# Edits to an antibody Fv against a four-helix bundle protein

## Starting design

The starting design is an antibody Fv that sits across the C-terminal helix of its target, a four-helix bundle protein, and reaches onto neighbouring helices.

Target sequence: MRNDKDNLIVKLTFEFALEIISFSEEIRKTNRFEMASQIFRSGTSIGANIREAQNAESKADFIHKFKISAKETDELLFWLELCQNSEFYPNPNEELFKKLQSINLIISKIISSSKKG

Starting Fv: VH: EVQLVESGGGLVQPGGSLRLSCAASGFTFSDFAMNWVRQAPGKGLEWVGEIFDADVDYTTHYAESVKGRFTISRDDSKNSLYLQMNSLKTEDTAVYYCARLIFRVLFGDDEDDYRDPWGQGTTVTVSS VL: DIVMTQTPLSLSVTPGQPASISCKSSQSLLLVLNTNVINWVLQKPGQSPQRLIYEASNRDSGVPDRFSGSGSGTDFTLKISRVEAEDVGVYYCMQALLLTTFGQGTKLEIK

All structures and outcomes here come from computation rather than measurement. The prefixes H: and L: mark the binder's heavy and light chains, and unprefixed residues belong to the target. Numbering is sequential along each chain and follows no antibody scheme.

In CDR-H2, H:Phe52 and H:Val56 lie along the C-terminal helix, while H:Glu50 forms a salt bridge with Lys109. The CDR-L3 leucines cover Leu105 and Ile106, CDR-L1 meets the target's N-terminal segment, and H:Phe107 of CDR-H3 rests against Ser58, Lys59 and Phe62. Each mutant is made from and compared with the current lead, initially this design.

## L:L31G + L:A96T

Engineered into the current lead, L:L31G + L:A96T is predicted to loosen binding. Glycine gives up the leucine's packing against Ile9 and Ile110 for a backbone hydrogen bond to Asn7. L:Thr96 keeps the backbone bond to Lys109, but nearby L:Leu97 leaves Ile106. Either edit could be responsible.

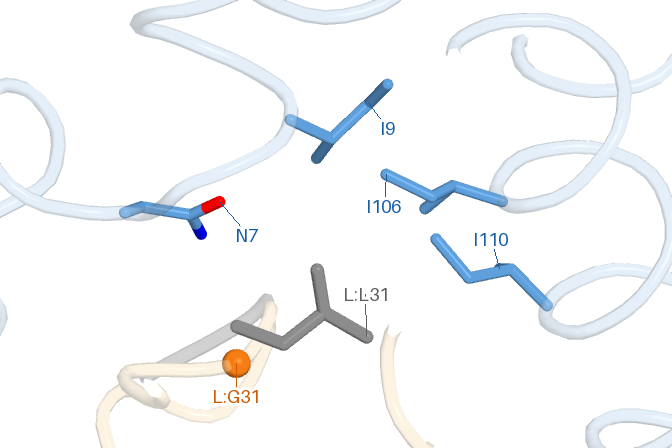
L:L31G with Asn7, Ile9, Ile106 and Ile110, showing the old side chain in gray, the new residue in orange and target residues in blue. Throughout, dashed lines are the polar contacts of just the one model drawn; the text follows the consensus of the predictions, so the two can differ.

## H:L106I + H:E111D

Predicted affinity after H:L106I + H:E111D stands about level with that of the current lead. Isoleucine loses a marginal contact with Lys59, and the shorter aspartate no longer pairs with Lys115, suggesting that this salt bridge contributes little. Neither edit is kept.

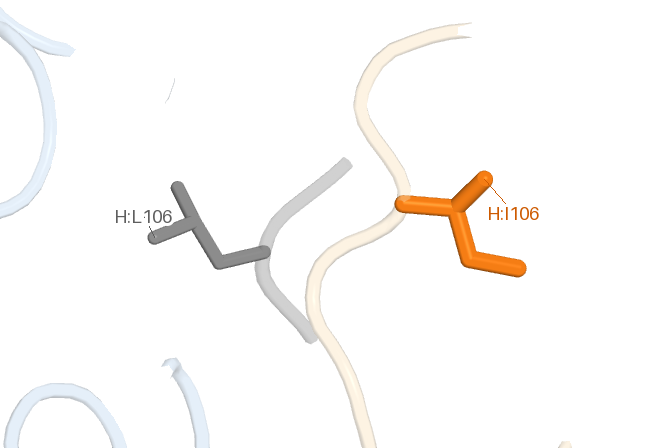
H:L106I, with the old binder superimposed on the new pose and no target residue near enough to draw.

## H:D53H + H:D55Y

H:D53H + H:D55Y yields a binder modelled as looser. Histidine preserves the hydrogen bond to Ser112. Tyrosine hydrogen-bonds to Lys67 and lies against Ile111 and Lys115, but forfeits the aspartate's salt bridges to Lys67 and Lys116. This lysine-rich patch may prefer acidic partners to added bulk.

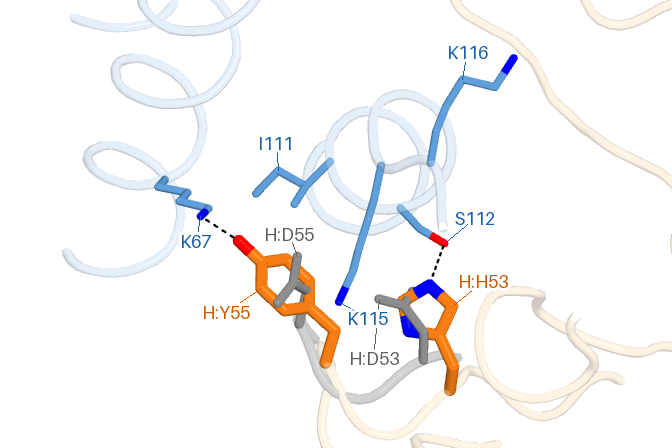
H:D53H + H:D55Y with Lys67, Ile111, Ser112, Lys115 and Lys116.

## H:F52E + L:L33Y

Against the current lead, H:F52E + L:L33Y is computed to be worse. The phenylalanine ring spans Leu105, Ser108, Lys109 and Ser112, whereas glutamate offers only a salt bridge to Lys109, and neighbouring CDR-H2 contacts lapse. L:Tyr33, like the leucine, only grazes the target, so the lost ring is the likelier cause.

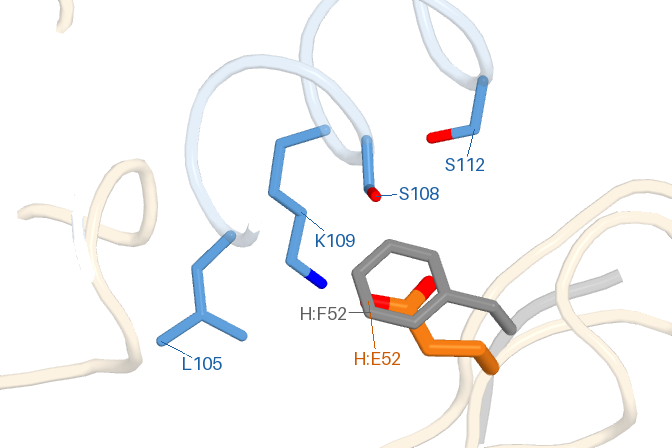
H:F52E with Leu105, Ser108, Lys109 and Ser112.

## L:L30Q + L:L33Y

Following L:L30Q + L:L33Y, the target is expected to be bound about as well as by the current lead. Glutamine loses the packing against Asp6 and the backbone hydrogen bond with Leu8, while the tyrosine stays peripheral. A new contact between L:Val32 and Asn7 may compensate. The lead is unchanged.

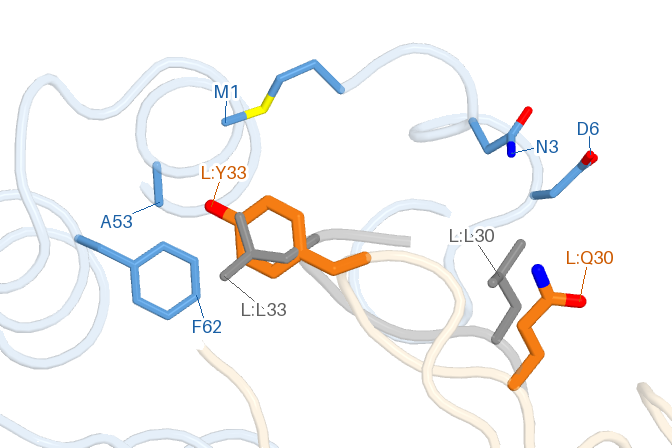
L:L30Q + L:L33Y with Met1, Asn3, Asp6, Ala53 and Phe62.

## H:R104M

Introduced into the current lead, H:R104M tightens predicted binding and is carried forward. Arginine has no stable target contact, and methionine only brushes Ser113. The benefit therefore seems indirect: H:Phe32 settles against Ser113 and Ser114, and H:Asp31 hydrogen-bonds to the Lys116 backbone. Removing a positive charge near the target's basic tail may also help.

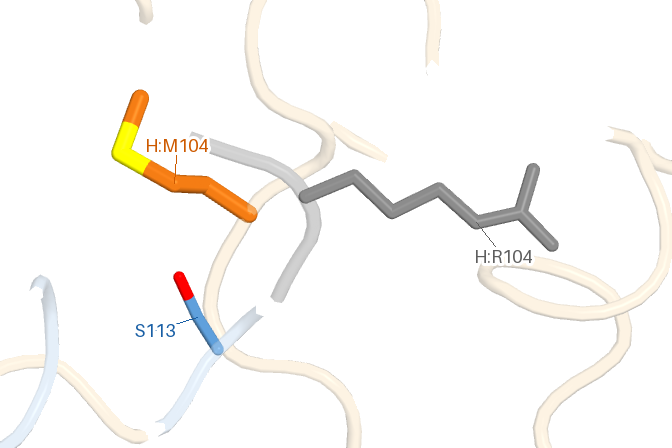
H:R104M with Ser113.

## H:D113Q + L:L31Y

Computed affinity after H:D113Q + L:L31Y falls below that of the current lead. Glutamine loses the aspartate's contact with Lys115 and its complementary charge. Tyrosine adds Ile110 to the leucine's contacts with Ile9 and Ile106, but CDR-L3 loses packing at Ser102 and Ile106, possibly through crowding. The two effects cannot be separated.

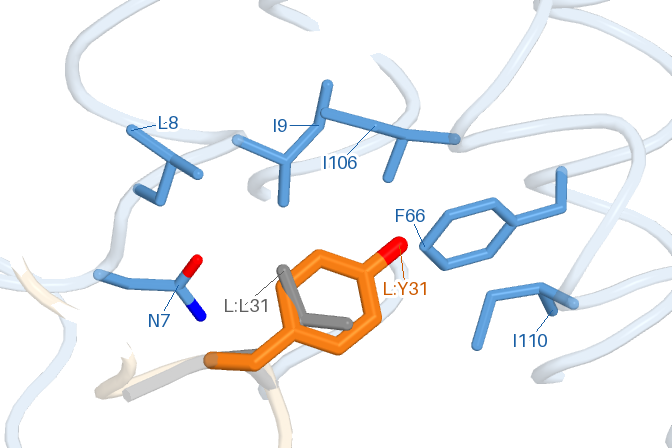
L:L31Y with Asn7, Leu8, Ile9, Phe66, Ile106 and Ile110.

## L:L98F

Applied to the current lead, L:L98F gives a binder predicted to be looser. Phenylalanine retains the leucine's contacts with Ser102, Leu105, Ile106 and Lys109 and adds Leu8. Across the interface, however, H:Phe32 leaves Ser113 and Ser114. The larger side chain may shift the Fv at the expense of its hold on the tail.

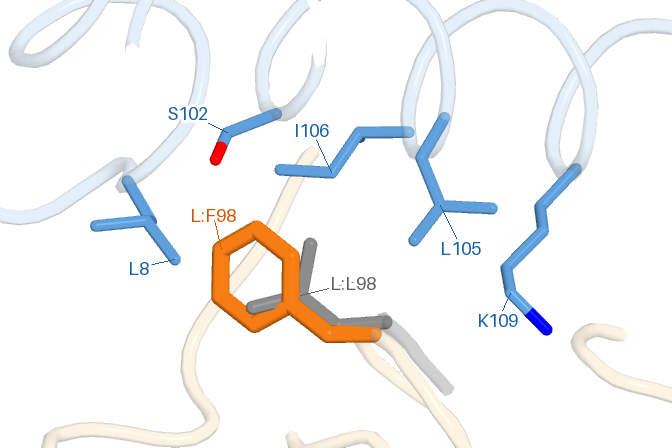
L:L98F with Leu8, Ser102, Leu105, Ile106 and Lys109.

## H:D53E + L:L31G

The mutant H:D53E + L:L31G is computed to be roughly equivalent to the current lead and is not kept. Glutamate still bonds to Ser112, while its salt bridge moves from Lys116 to Lys115. Glycine exchanges packing against Ile9 and Ile106 for a backbone bond to Asn7. These trades appear to balance.

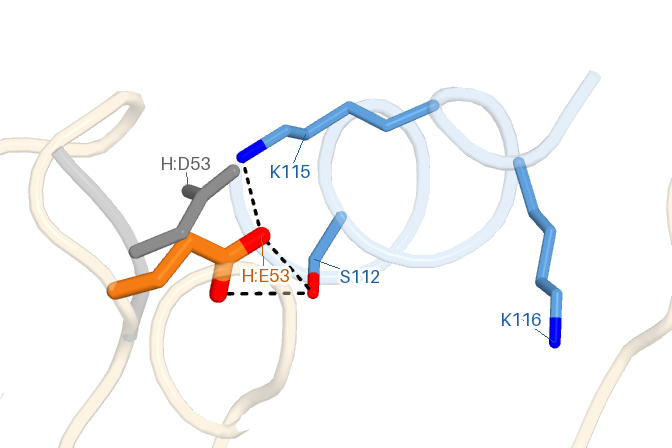
H:D53E with Ser112, Lys115 and Lys116.

## H:F103E + H:F107W

Following H:F103E + H:F107W, the target is expected to be bound less well. H:Phe103 covers Lys109, Ile110 and Ser113, but glutamate touches only Lys109 and forms no salt bridge. Tryptophan meets the same residues as H:Phe107. A charge beside nonpolar Ile110 is a plausible cause, although no mutant isolates it.

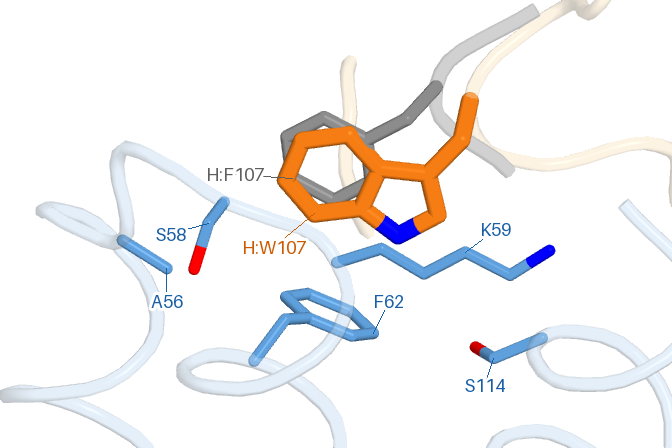
H:F107W with Ala56, Ser58, Lys59, Phe62 and Ser114.

## H:L106F + L:L31A

Built into the current lead, H:L106F + L:L31A tightens modelled binding, and both edits are carried forward. H:Leu106 meets only Lys59 and Phe62, whereas phenylalanine also reaches Ile63, Ile110, Ser113 and Ser114, bridging two helices. Alanine trades packing against Ile9 and Ile106 for a backbone bond to Asn7, and its CDR-L1 neighbours gain contacts with Asp6, Asn7 and Phe66. A better-filled hydrophobic groove and a closer-fitting loop may both contribute.

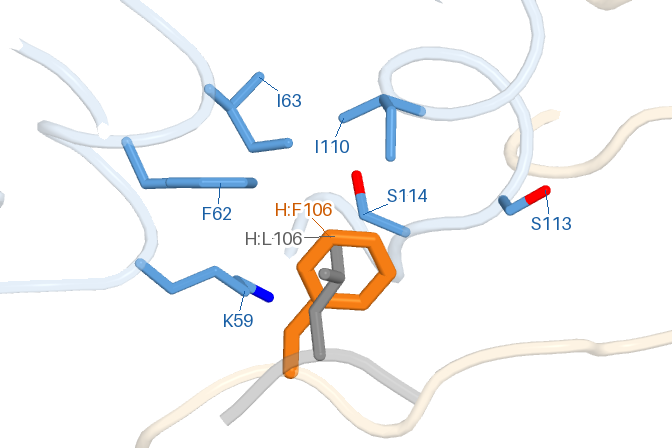
H:L106F with Lys59, Phe62, Ile63, Ile110, Ser113 and Ser114.

## H:D53E + L:L97I

Predicted affinity after H:D53E + L:L97I is about level with that of the current lead, which is retained. Glutamate again switches from Lys116 to Lys115. Isoleucine adds Leu8 and Ile110 to the existing Ile106 contact, a gain perhaps offset by CDR-H1 losing contacts with the tail.

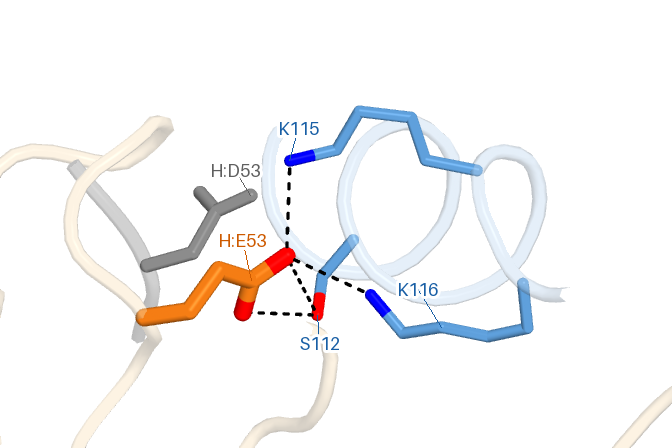
H:D53E with Ser112, Lys115 and Lys116.

## H:D31E + L:L30Q

H:D31E + L:L30Q yields a binder expected to be looser. The longer glutamate loses the aspartate's hydrogen bonds with Lys116, and H:Phe32 slips from Ser113, Ser114 and Lys115 onto Lys116. Glutamine keeps the leucine's contacts except Asn3. Since L:L30Q is tolerated in an earlier pairing, the CDR-H1 edit is the likelier cause.

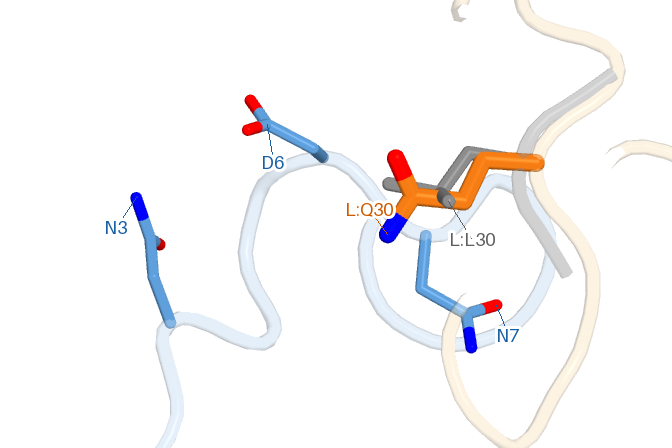
L:L30Q with Asn3, Asp6 and Asn7.

## L:T100V

Relative to the current lead, L:T100V is computed to be worse. Threonine and valine both merely skim Lys109, so direct contacts do not explain the result. Elsewhere, H:Phe52 leaves Leu105 and L:Leu33 loses its backbone bond to Gln54, hinting that the hydroxyl helps position the loops.

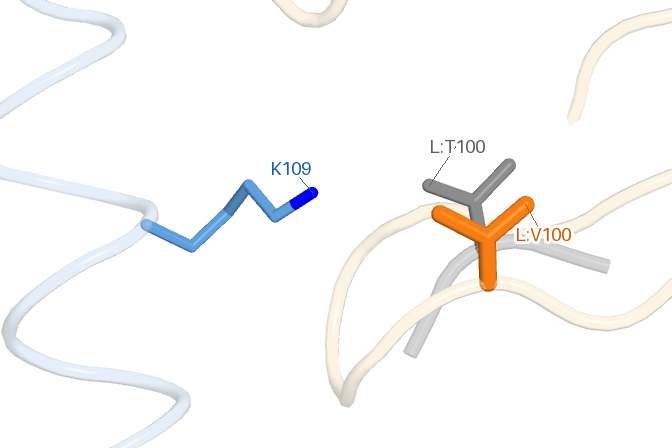
L:T100V with Lys109.

## H:V56A

Following H:V56A, the target is predicted to be bound less well than by the current lead. Valine rests against Ser108 and Ile111, which alanine appears too short to reach. H:Asp53 also loses its backbone bond to Ser112, suggesting that valine helps seat CDR-H2.

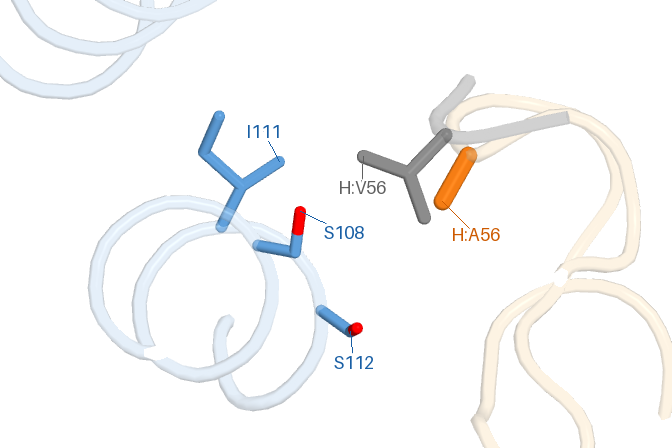
H:V56A with Ser108, Ile111 and Ser112.

## Final design

The best design carries H:R104M + H:L106F + L:L31A and is predicted to bind far better than the start, with a confidently modelled interface.

Final Fv: VH: EVQLVESGGGLVQPGGSLRLSCAASGFTFSDFAMNWVRQAPGKGLEWVGEIFDADVDYTTHYAESVKGRFTISRDDSKNSLYLQMNSLKTEDTAVYYCARLIFMVFFGDDEDDYRDPWGQGTTVTVSS VL: DIVMTQTPLSLSVTPGQPASISCKSSQSLLAVLNTNVINWVLQKPGQSPQRLIYEASNRDSGVPDRFSGSGSGTDFTLKISRVEAEDVGVYYCMQALLLTTFGQGTKLEIK

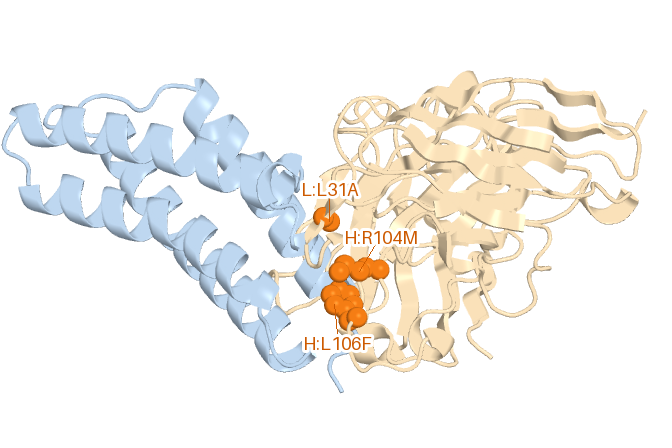
The final complex, with the target in pale blue, the binder in pale orange and the side chains changed by H:R104M + H:L106F + L:L31A as orange spheres.

## What this target wants from a binder

The predictions favor nonpolar cover along the C-terminal helix and the groove beside it. Aromatic rings serve at H:Phe52, H:Phe103 and H:Phe106, the last reaching across to Phe62 and Ile63. Aliphatic side chains suit H:Val56 and L:Leu97 through L:Leu99. A small residue at L:31 is compatible with backbone bonding to Asn7, although its benefit appears only alongside H:L106F.

Around this core, the favored design meets the target's lysines with acids: H:Glu50 at Lys109, H:Asp55 at Lys67, H:Asp109 at Lys59, H:Asp113 at Lys115 and H:Asp53 at Lys116, with glutamate apparently tolerated at H:53. H:Asp31 and H:Phe32 hold the tail, and neutral methionine is preferred to arginine at H:104.

Single edits argue against enlarging L:Leu98 to phenylalanine, trimming H:Val56 or replacing L:Thr100 with valine. Paired edits argue, less directly, against exchanging core rings for glutamate or removing acids that face lysines. An added local contact is a poor guide to predicted binding when contacts elsewhere are lost with it.